User: The target is a bacterial DZANK-type domain-containing protein: MNHMKRYALCPVCNFFVPAESEEQFCPICGAKLIRECLHCGKPITNPYDRFCPFCGEPYRKKHSRGKSKGKNL

The starting antibody Fv, with heavy (HC) and light (LC) chains each numbered sequentially, is: VH: QVQLVQSGAEVKKPGSSVKVSCKASGYTSDYSPTNWVRQAPGQGLEWMGEIYADDGAAYYNEKFKAKATITADKSTSTAYMELSSLRSEDTAVYYCARLMDDNGNERLYWGQGTTVTVSS VL: DIQMTQSPSSLSASVGDRVTITCRASQDIRKSANWYQQKPGKAPKLLIYYASNLMSGVPSRFSGSGSGTDFTFTISSLQPEDIATYFCQQRFSRPATFGGGTKVEIK

Here is the predicted structure of the unmutated complex.
Amino acid sequence: MNHMKRYALCPVCNFFVPAESEEQFCPICGAKLIRECLHCGKPITNPYDRFCPFCGEPYRKKHSRGKSKGKNL
Amino acid sequence: QVQLVQSGAEVKKPGSSVKVSCKASGYTSDYSPTNWVRQAPGQGLEWMGEIYADDGAAYYNEKFKAKATITADKSTSTAYMELSSLRSEDTAVYYCARLMDDNGNERLYWGQGTTVTVSS
Amino acid sequence: DIQMTQSPSSLSASVGDRVTITCRASQDIRKSANWYQQKPGKAPKLLIYYASNLMSGVPSRFSGSGSGTDFTFTISSLQPEDIATYFCQQRFSRPATFGGGTKVEIK
């Protein structure tokens, strides 16, 4: 059985790395990387997902119920 | 426009304090830390610390832990750094830096710098 | 604290020359090294993150490489507008330390 690749991603920006690389911080902004969904704790297996496939909560704060990260005000 | 705007230059006497502000104009996440970096005249860059506006957690370079107090007000998108018991060696330019988003283009923005001059 | 030892401290080169700057980290920082450009009187500008990734809009003559403890920043063909001081930085652990800087001048 193939083992799913796991990732660490920045919850603020689009940066990500393989989970085994052991980085703790985003090199761009300094935010602490997450390796699992902040809501349900499931590991991150697709760093391009906007939402956790198990619970539906956003991985990145820019995709929360608030203002979209991709827009200027 | 997307930018970080810092408070103006300060001339201070030894023993006094100063509070530098850094206001984010445009969208940034409360989870994006605001970084503080100093540069003494003719010198390199020193990371002083950072703050997360969401919970107010601040992390300091130990070298500056007794000198600086970093705070944030998320309702105004403004971070602050207060320097206490100023001495002549605190004379420097103080920068803030923070990841911000300009229409899908995420970049590390820097404030223009605040020059603090400590002299008698 | 992780020390970043940057060399050289200054250099002079001609327009069109290849310029190479190095940083050595005091411990393994994986690829968590950044490179900044600072022109006189201006704030630093992030050029390269995670050892080798160019920030959007940064000219392709700038490049970075390395992992572990040894990192290299290269300008493949120096241009007049590249006169600046360059800094490496590690973001592997707090505090996020900078190298001492390299002042690049045109001779």

Reply: All structures and outcomes here are computational predictions, not measurements.

User: Consider LC S32→Y. Does it raise, lower, or preserve binding to the target?

Reply: It lowers predicted binding. LC S32, in CDR-L1, only grazes the target's E23, and with tyrosine the complex cannot be modelled confidently. The ring may be too large for this spot. The starting design remains the baseline.

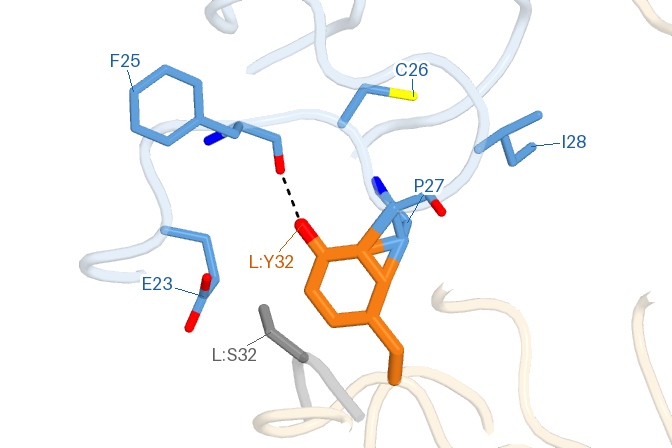
LC S32→Y near target E23, F25 and P27, with the old side chain gray, the new one orange and target residues blue. Each close-up shows one of several predicted models, with close polar atoms joined by dashes; the description keeps to bonds found in a majority of the models.

User: Would LC N34→F help or hurt the interaction?

Reply: It is predicted to hurt. LC N34, in CDR-L1, rests against target P27 and hydrogen-bonds to its backbone. Phenylalanine is bulkier and cannot make that bond, which may be why no reliable binding arrangement emerges.

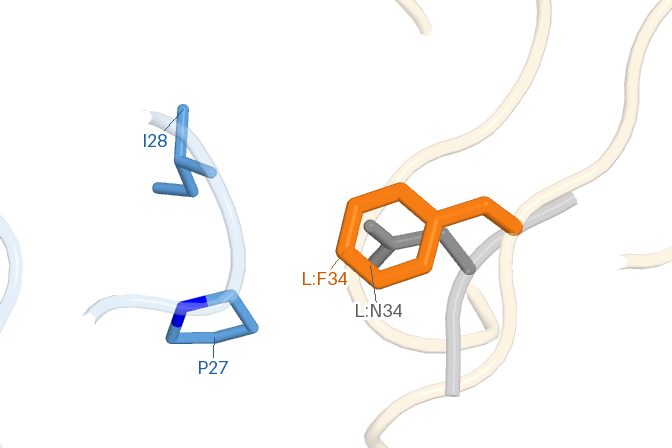
LC N34→F beside target P27 and I28.

User: Any binding benefit from LC Y50→K?

Reply: None. It's a predicted liability. LC Y50, in CDR-L2, lies against target F15, V17, E23 and P27 and hydrogen-bonds to E23. Lysine could in principle pair with that glutamate, but the design's placement is uncertain. A flexible, charged chain probably covers this largely nonpolar patch less well than a ring.

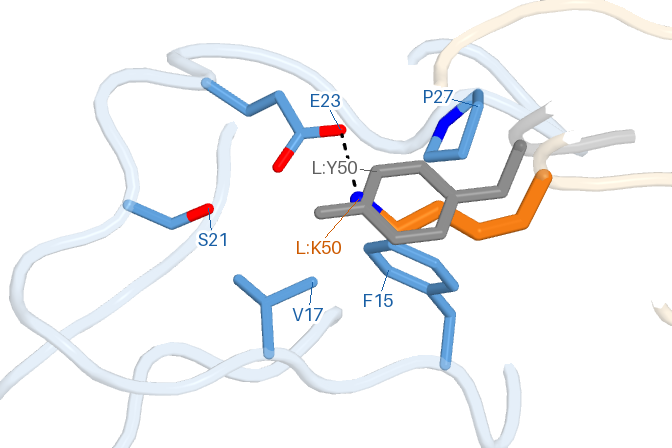
LC Y50→K with target F15, V17, S21, E23 and P27.

User: What does HC E106→V + HC L108→A do to binding?

Reply: It lowers it in the prediction. In CDR-H3, HC E106 touches target C13, hydrogen-bonds to the N14 backbone and forms a salt bridge with K62, while HC L108 just brushes target I28 and C29. The new design has no dependable structure on the target. Losing the glutamate's polar contacts is a plausible cause, but the two effects cannot be separated.

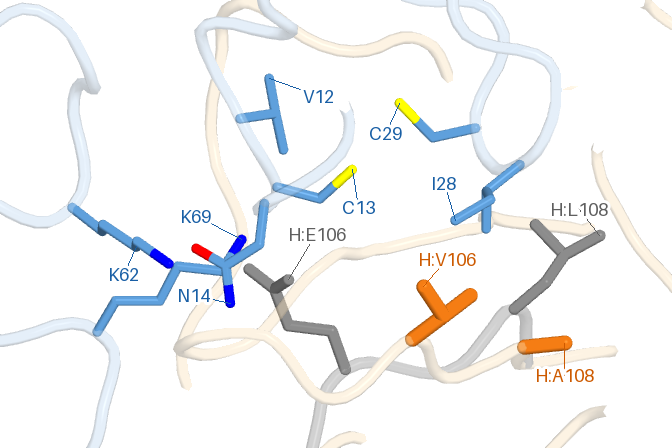
HC E106→V + HC L108→A overlaid on the baseline's pose, near target C13, N14, I28, C29 and K62.

User: Would HC L99→T help or hurt?

Reply: It is predicted to help, and this design becomes the baseline. HC L99, in CDR-H3, contacts target V12, C13, I28 and C29, of which threonine keeps V12 and C29. The antibody shifts, so that HC S29 meets target V12 and HC D30 hydrogen-bonds to target S64, while HC Y52 leaves target A31. The smaller side chain may let the neighboring loops settle more favorably.

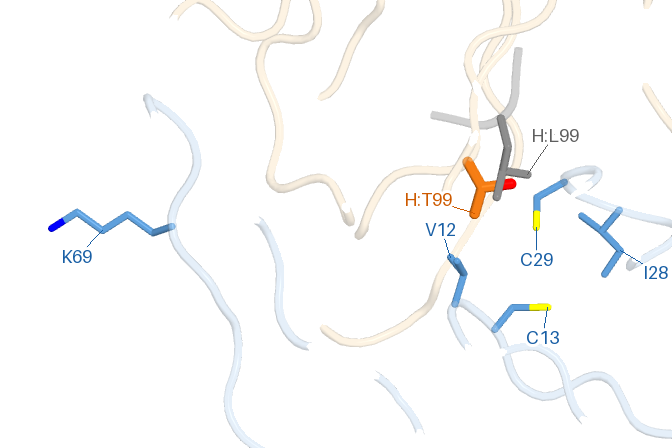
HC L99→T among target V12, C13, I28 and C29.

User: Any benefit from HC Y52→F + HC D101→F?

Reply: None, as computed binding weakens. HC Y52, in CDR-H2, hydrogen-bonds to the backbone of target G30, whereas phenylalanine, lacking the hydroxyl, only skims that area. In CDR-H3, HC D101 has no stable contact, and its replacement reaches target V12 and K62. HC Y27 also gains contact with target K67, and HC E106 a bond to the target's N14 backbone. Losing the hydroxyl may outweigh these gains, though either substitution could be responsible.

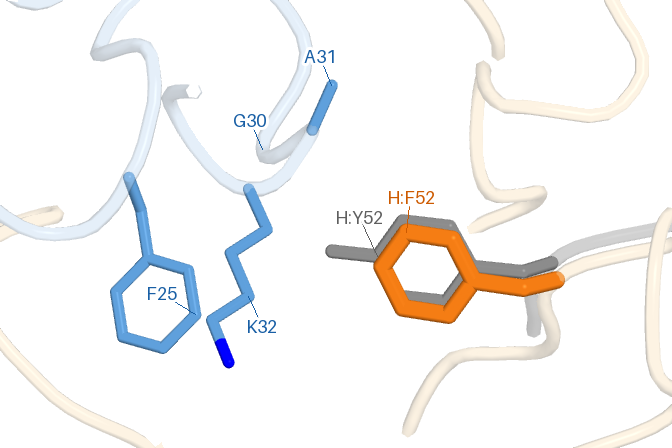
HC Y52→F near target F25, G30, A31 and K32.

User: Consider HC A57→K + LC F92→K. Does binding rise, fall, or hold?

Reply: Predicted binding rises, and both substitutions join the baseline. HC position 57, in CDR-H2, makes no lasting contact before or after. LC F92, in CDR-L3, sits against target E22 and E23, while the lysine only brushes F25. Elsewhere, HC Y27, T28 and S77 pick up target S64, H63 and R65 respectively, and HC D30 loses its bond to S64. Positive charge may suit the target's glutamates, but the direct contacts don't explain the gain, and neither lysine can take the credit alone.

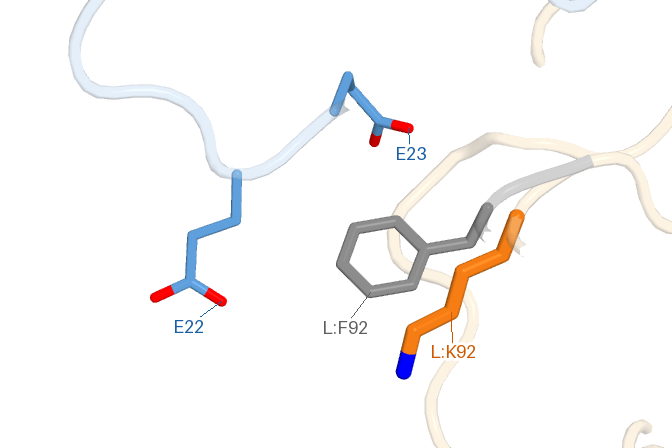
LC F92→K beside target E22 and E23.

User: Would HC E106→H help or hurt the interaction?

Reply: Hurt, according to the prediction. Histidine keeps the contact with target C13, and it touches V12 and bonds to its backbone, but gives up the salt bridge with K62. HC S77 also loses target R65. Together with the earlier valine design, this suggests that negative charge matters here.

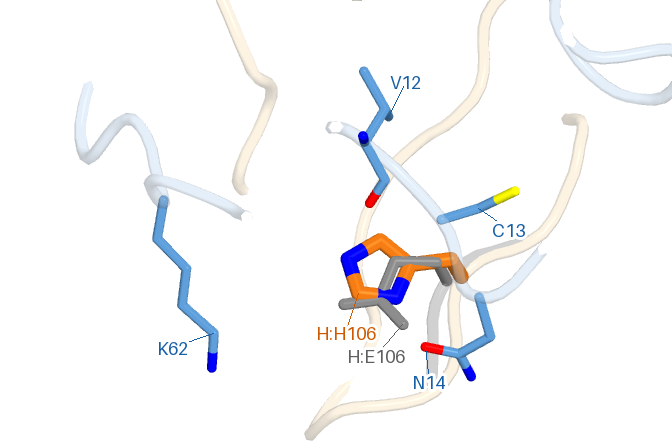
HC E106→H with target V12, C13, N14 and K62.

User: Is anything gained from LC R30→A?

Reply: No, it's a predicted liability. LC R30, in CDR-L1, forms salt bridges with target E22 and E23, whereas alanine hardly reaches E23. The bond from LC Y50 to target E23 also goes, as does HC S77's contact with target R65. This acidic patch appears to favor a long, positive partner.

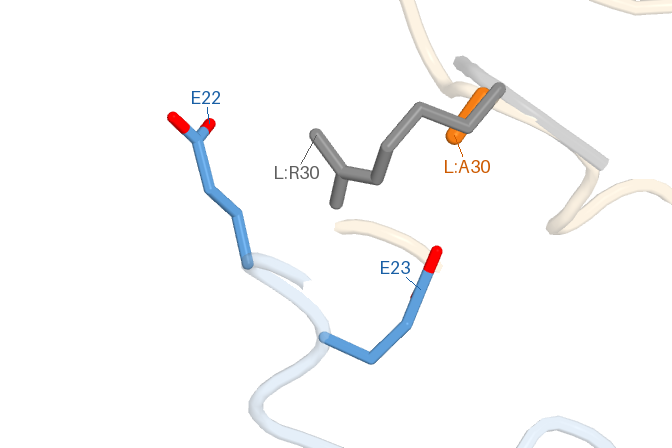
LC R30→A next to target E22 and E23.

User: Does LC Y50→N raise, lower, or preserve binding?

Reply: It lowers predicted binding sharply. The antibody can no longer be placed with confidence. Asparagine can form hydrogen bonds, but is probably too short and polar to cover target F15, V17 and P27 while reaching E23, as tyrosine does.

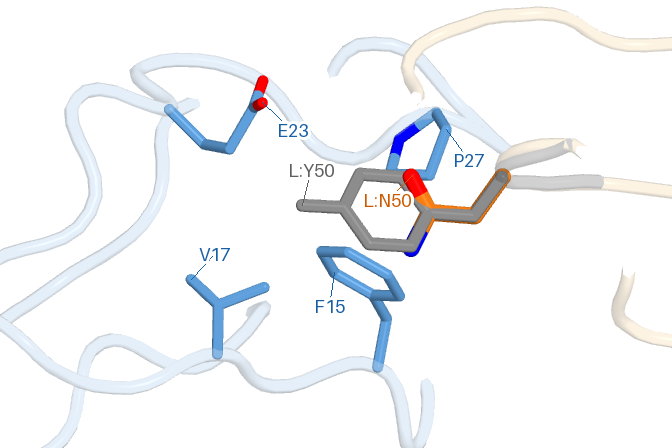
LC Y50→N overlaid on the baseline's pose, with target F15, V17, E23 and P27.

User: Would HC S29→T + LC Y49→N help or hurt?

Reply: The pair is expected to hurt badly. HC S29, in CDR-H1, has only glancing contact with target P11, V12, K61 and K62, while the framework residue LC Y49 leans on target I28. No trustworthy complex emerges afterward. Uncovering that isoleucine could be the cost, although the threonine may contribute.

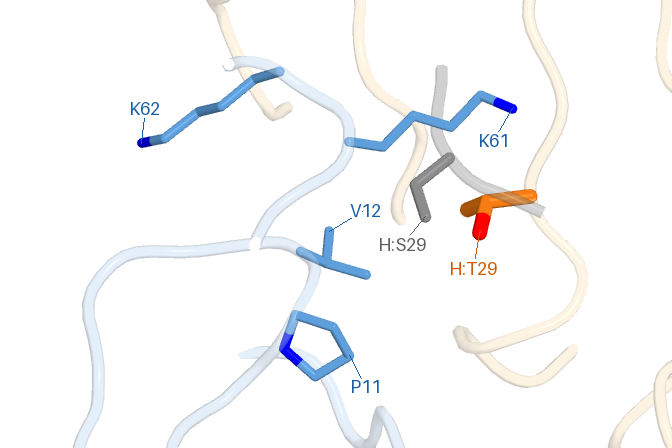
HC S29→T near target P11, V12, K61 and K62.

User: Any binding benefit from LC Y49→W?

Reply: None, since modelled binding drops. Tryptophan keeps target I28 and adds F15 and P27, but neighboring LC Y50 stops packing against target V17 and E23. The larger ring seems to gain its contacts at its neighbor's expense.

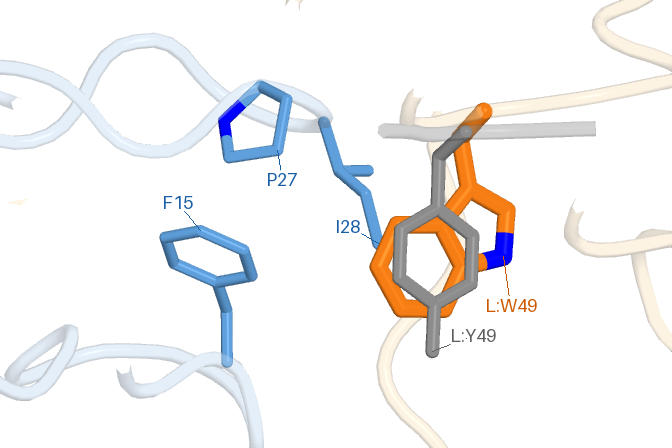
LC Y49→W with target F15, P27 and I28.

User: Consider HC P33→L. What happens to binding?

Reply: It is predicted to rise, making this the new baseline. HC P33, in CDR-H1, sits on target C29, G30 and A31, and leucine keeps these while extending to V12. The antibody repositions: HC D30 forms a salt bridge with target K67, HC Y31 trades target L38 for K61, and HC Y52 regains target A31, while HC Y27 and T28 release target S64 and H63. Fuller coverage of the nonpolar surface plausibly helps, as may the repositioning.

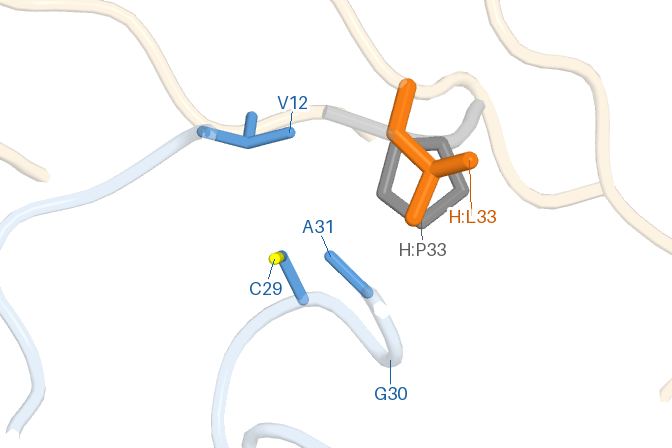
HC P33→L with target V12, C29, G30 and A31.

User: Would LC Y50→R + LC R94→L help or hurt?

Reply: Hurt, by a large predicted margin. Arginine touches the same target residues as LC Y50 and forms a salt bridge with E23, and leucine in CDR-L3 keeps LC R94's contact with target F25. Yet despite some added packing elsewhere, LC R30 loses its salt bridge to target E23, and LC R91 its bond to the target's C29 backbone. The new arginine may compete for that glutamate, but its effect is not isolated.

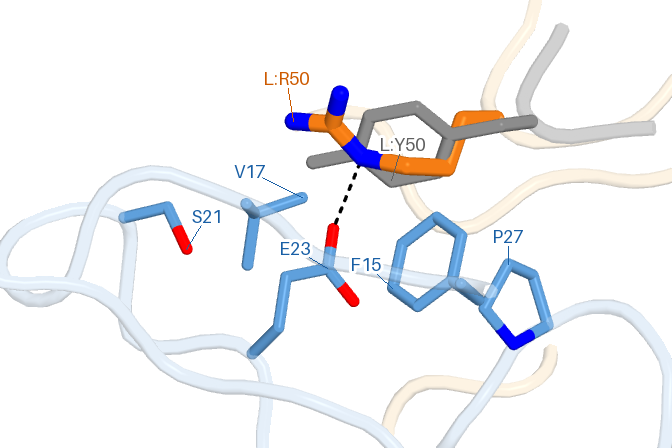
LC Y50→R among target F15, V17, S21, E23 and P27.

User: Any benefit from HC T28→D + LC Y49→L?

Reply: None. It's a major predicted liability. HC T28, in CDR-H1, grazes target S68 and G70, and aspartate finds no steady partner. Leucine at LC 49 keeps target I28 but exchanges F15 for P27. HC Y31 and T99 gain target K62 and I28 respectively, while HC L33 comes off target C29 and G30. That loosening may be the cost, and either substitution could cause it.

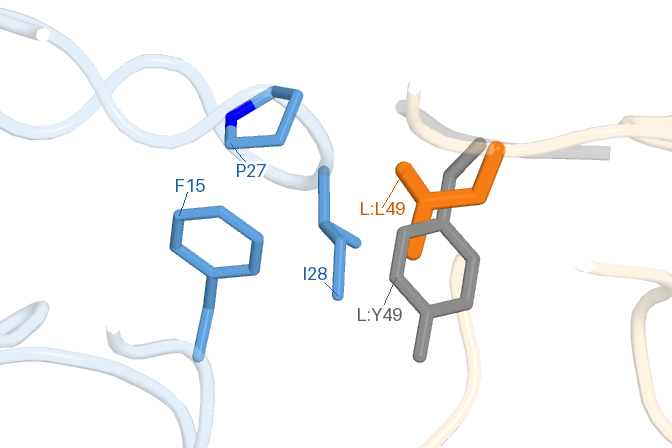
LC Y49→L beside target F15, P27 and I28.

User: Does LC N34→R raise, lower, or preserve binding?

Reply: It greatly lowers predicted binding. LC N34 hydrogen-bonds to the backbone of target P27, and with arginine the binding geometry is unresolved. As with phenylalanine, a large side chain probably doesn't fit.

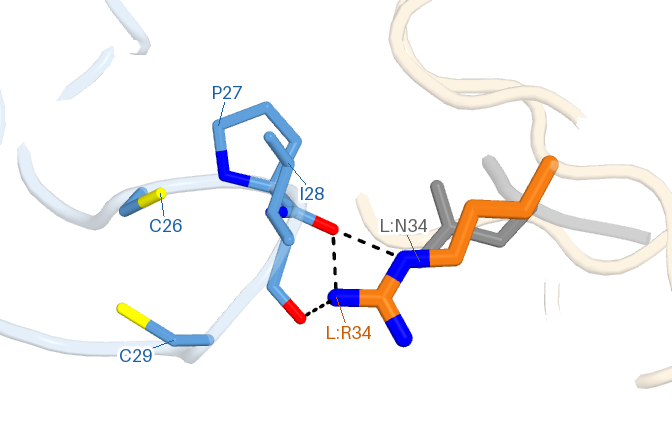
LC N34→R near target C26, P27, I28 and C29.

User: Which design is best overall?

Reply: The baseline carrying HC P33→L + HC A57→K + HC L99→T + LC F92→K. Its predicted binding is far better than the starting design's, and its interface is modelled confidently.

Its sequence is: VH: QVQLVQSGAEVKKPGSSVKVSCKASGYTSDYSLTNWVRQAPGQGLEWMGEIYADDGKAYYNEKFKAKATITADKSTSTAYMELSSLRSEDTAVYYCARTMDDNGNERLYWGQGTTVTVSS VL: DIQMTQSPSSLSASVGDRVTITCRASQDIRKSANWYQQKPGKAPKLLIYYASNLMSGVPSRFSGSGSGTDFTFTISSLQPEDIATYFCQQRKSRPATFGGGTKVEIK

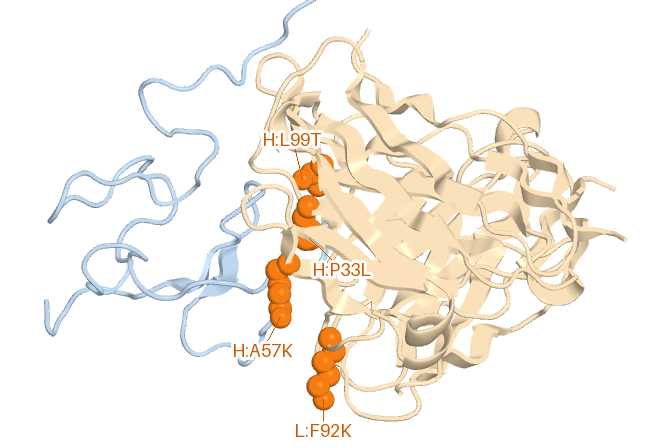
The whole final complex, with the target pale blue, the binder pale orange and side chains that differ from the start as orange spheres.

User: What does this target want from a binder?

Reply: The predictions favor well-fitted cover for its nonpolar surface. That means tyrosines at LC 49 and 50 over target F15, V17, P27 and I28, leucine at HC 33 over target V12 and C29 to A31, and a compact threonine at HC 99 against target C13 and C29.

They also favor hydrogen bonds to the target's backbone, from LC N34 to P27, from HC N35 and LC R91 to C29, and from HC Y52 to K32. Around these, charges are complementary: LC R30 faces target E22 and E23, while HC D30, D54 and E106 pair with target K67, K61 and K62. Several of these contacts are never tested by a single substitution, and the lysines at HC 57 and LC 92 are supported only as a pair.

The predictions argue against bulk at LC 32 or 34, against removing the charge at LC 30 or HC 106, and against replacing LC Y49 or Y50, even with a residue that touches more of the target.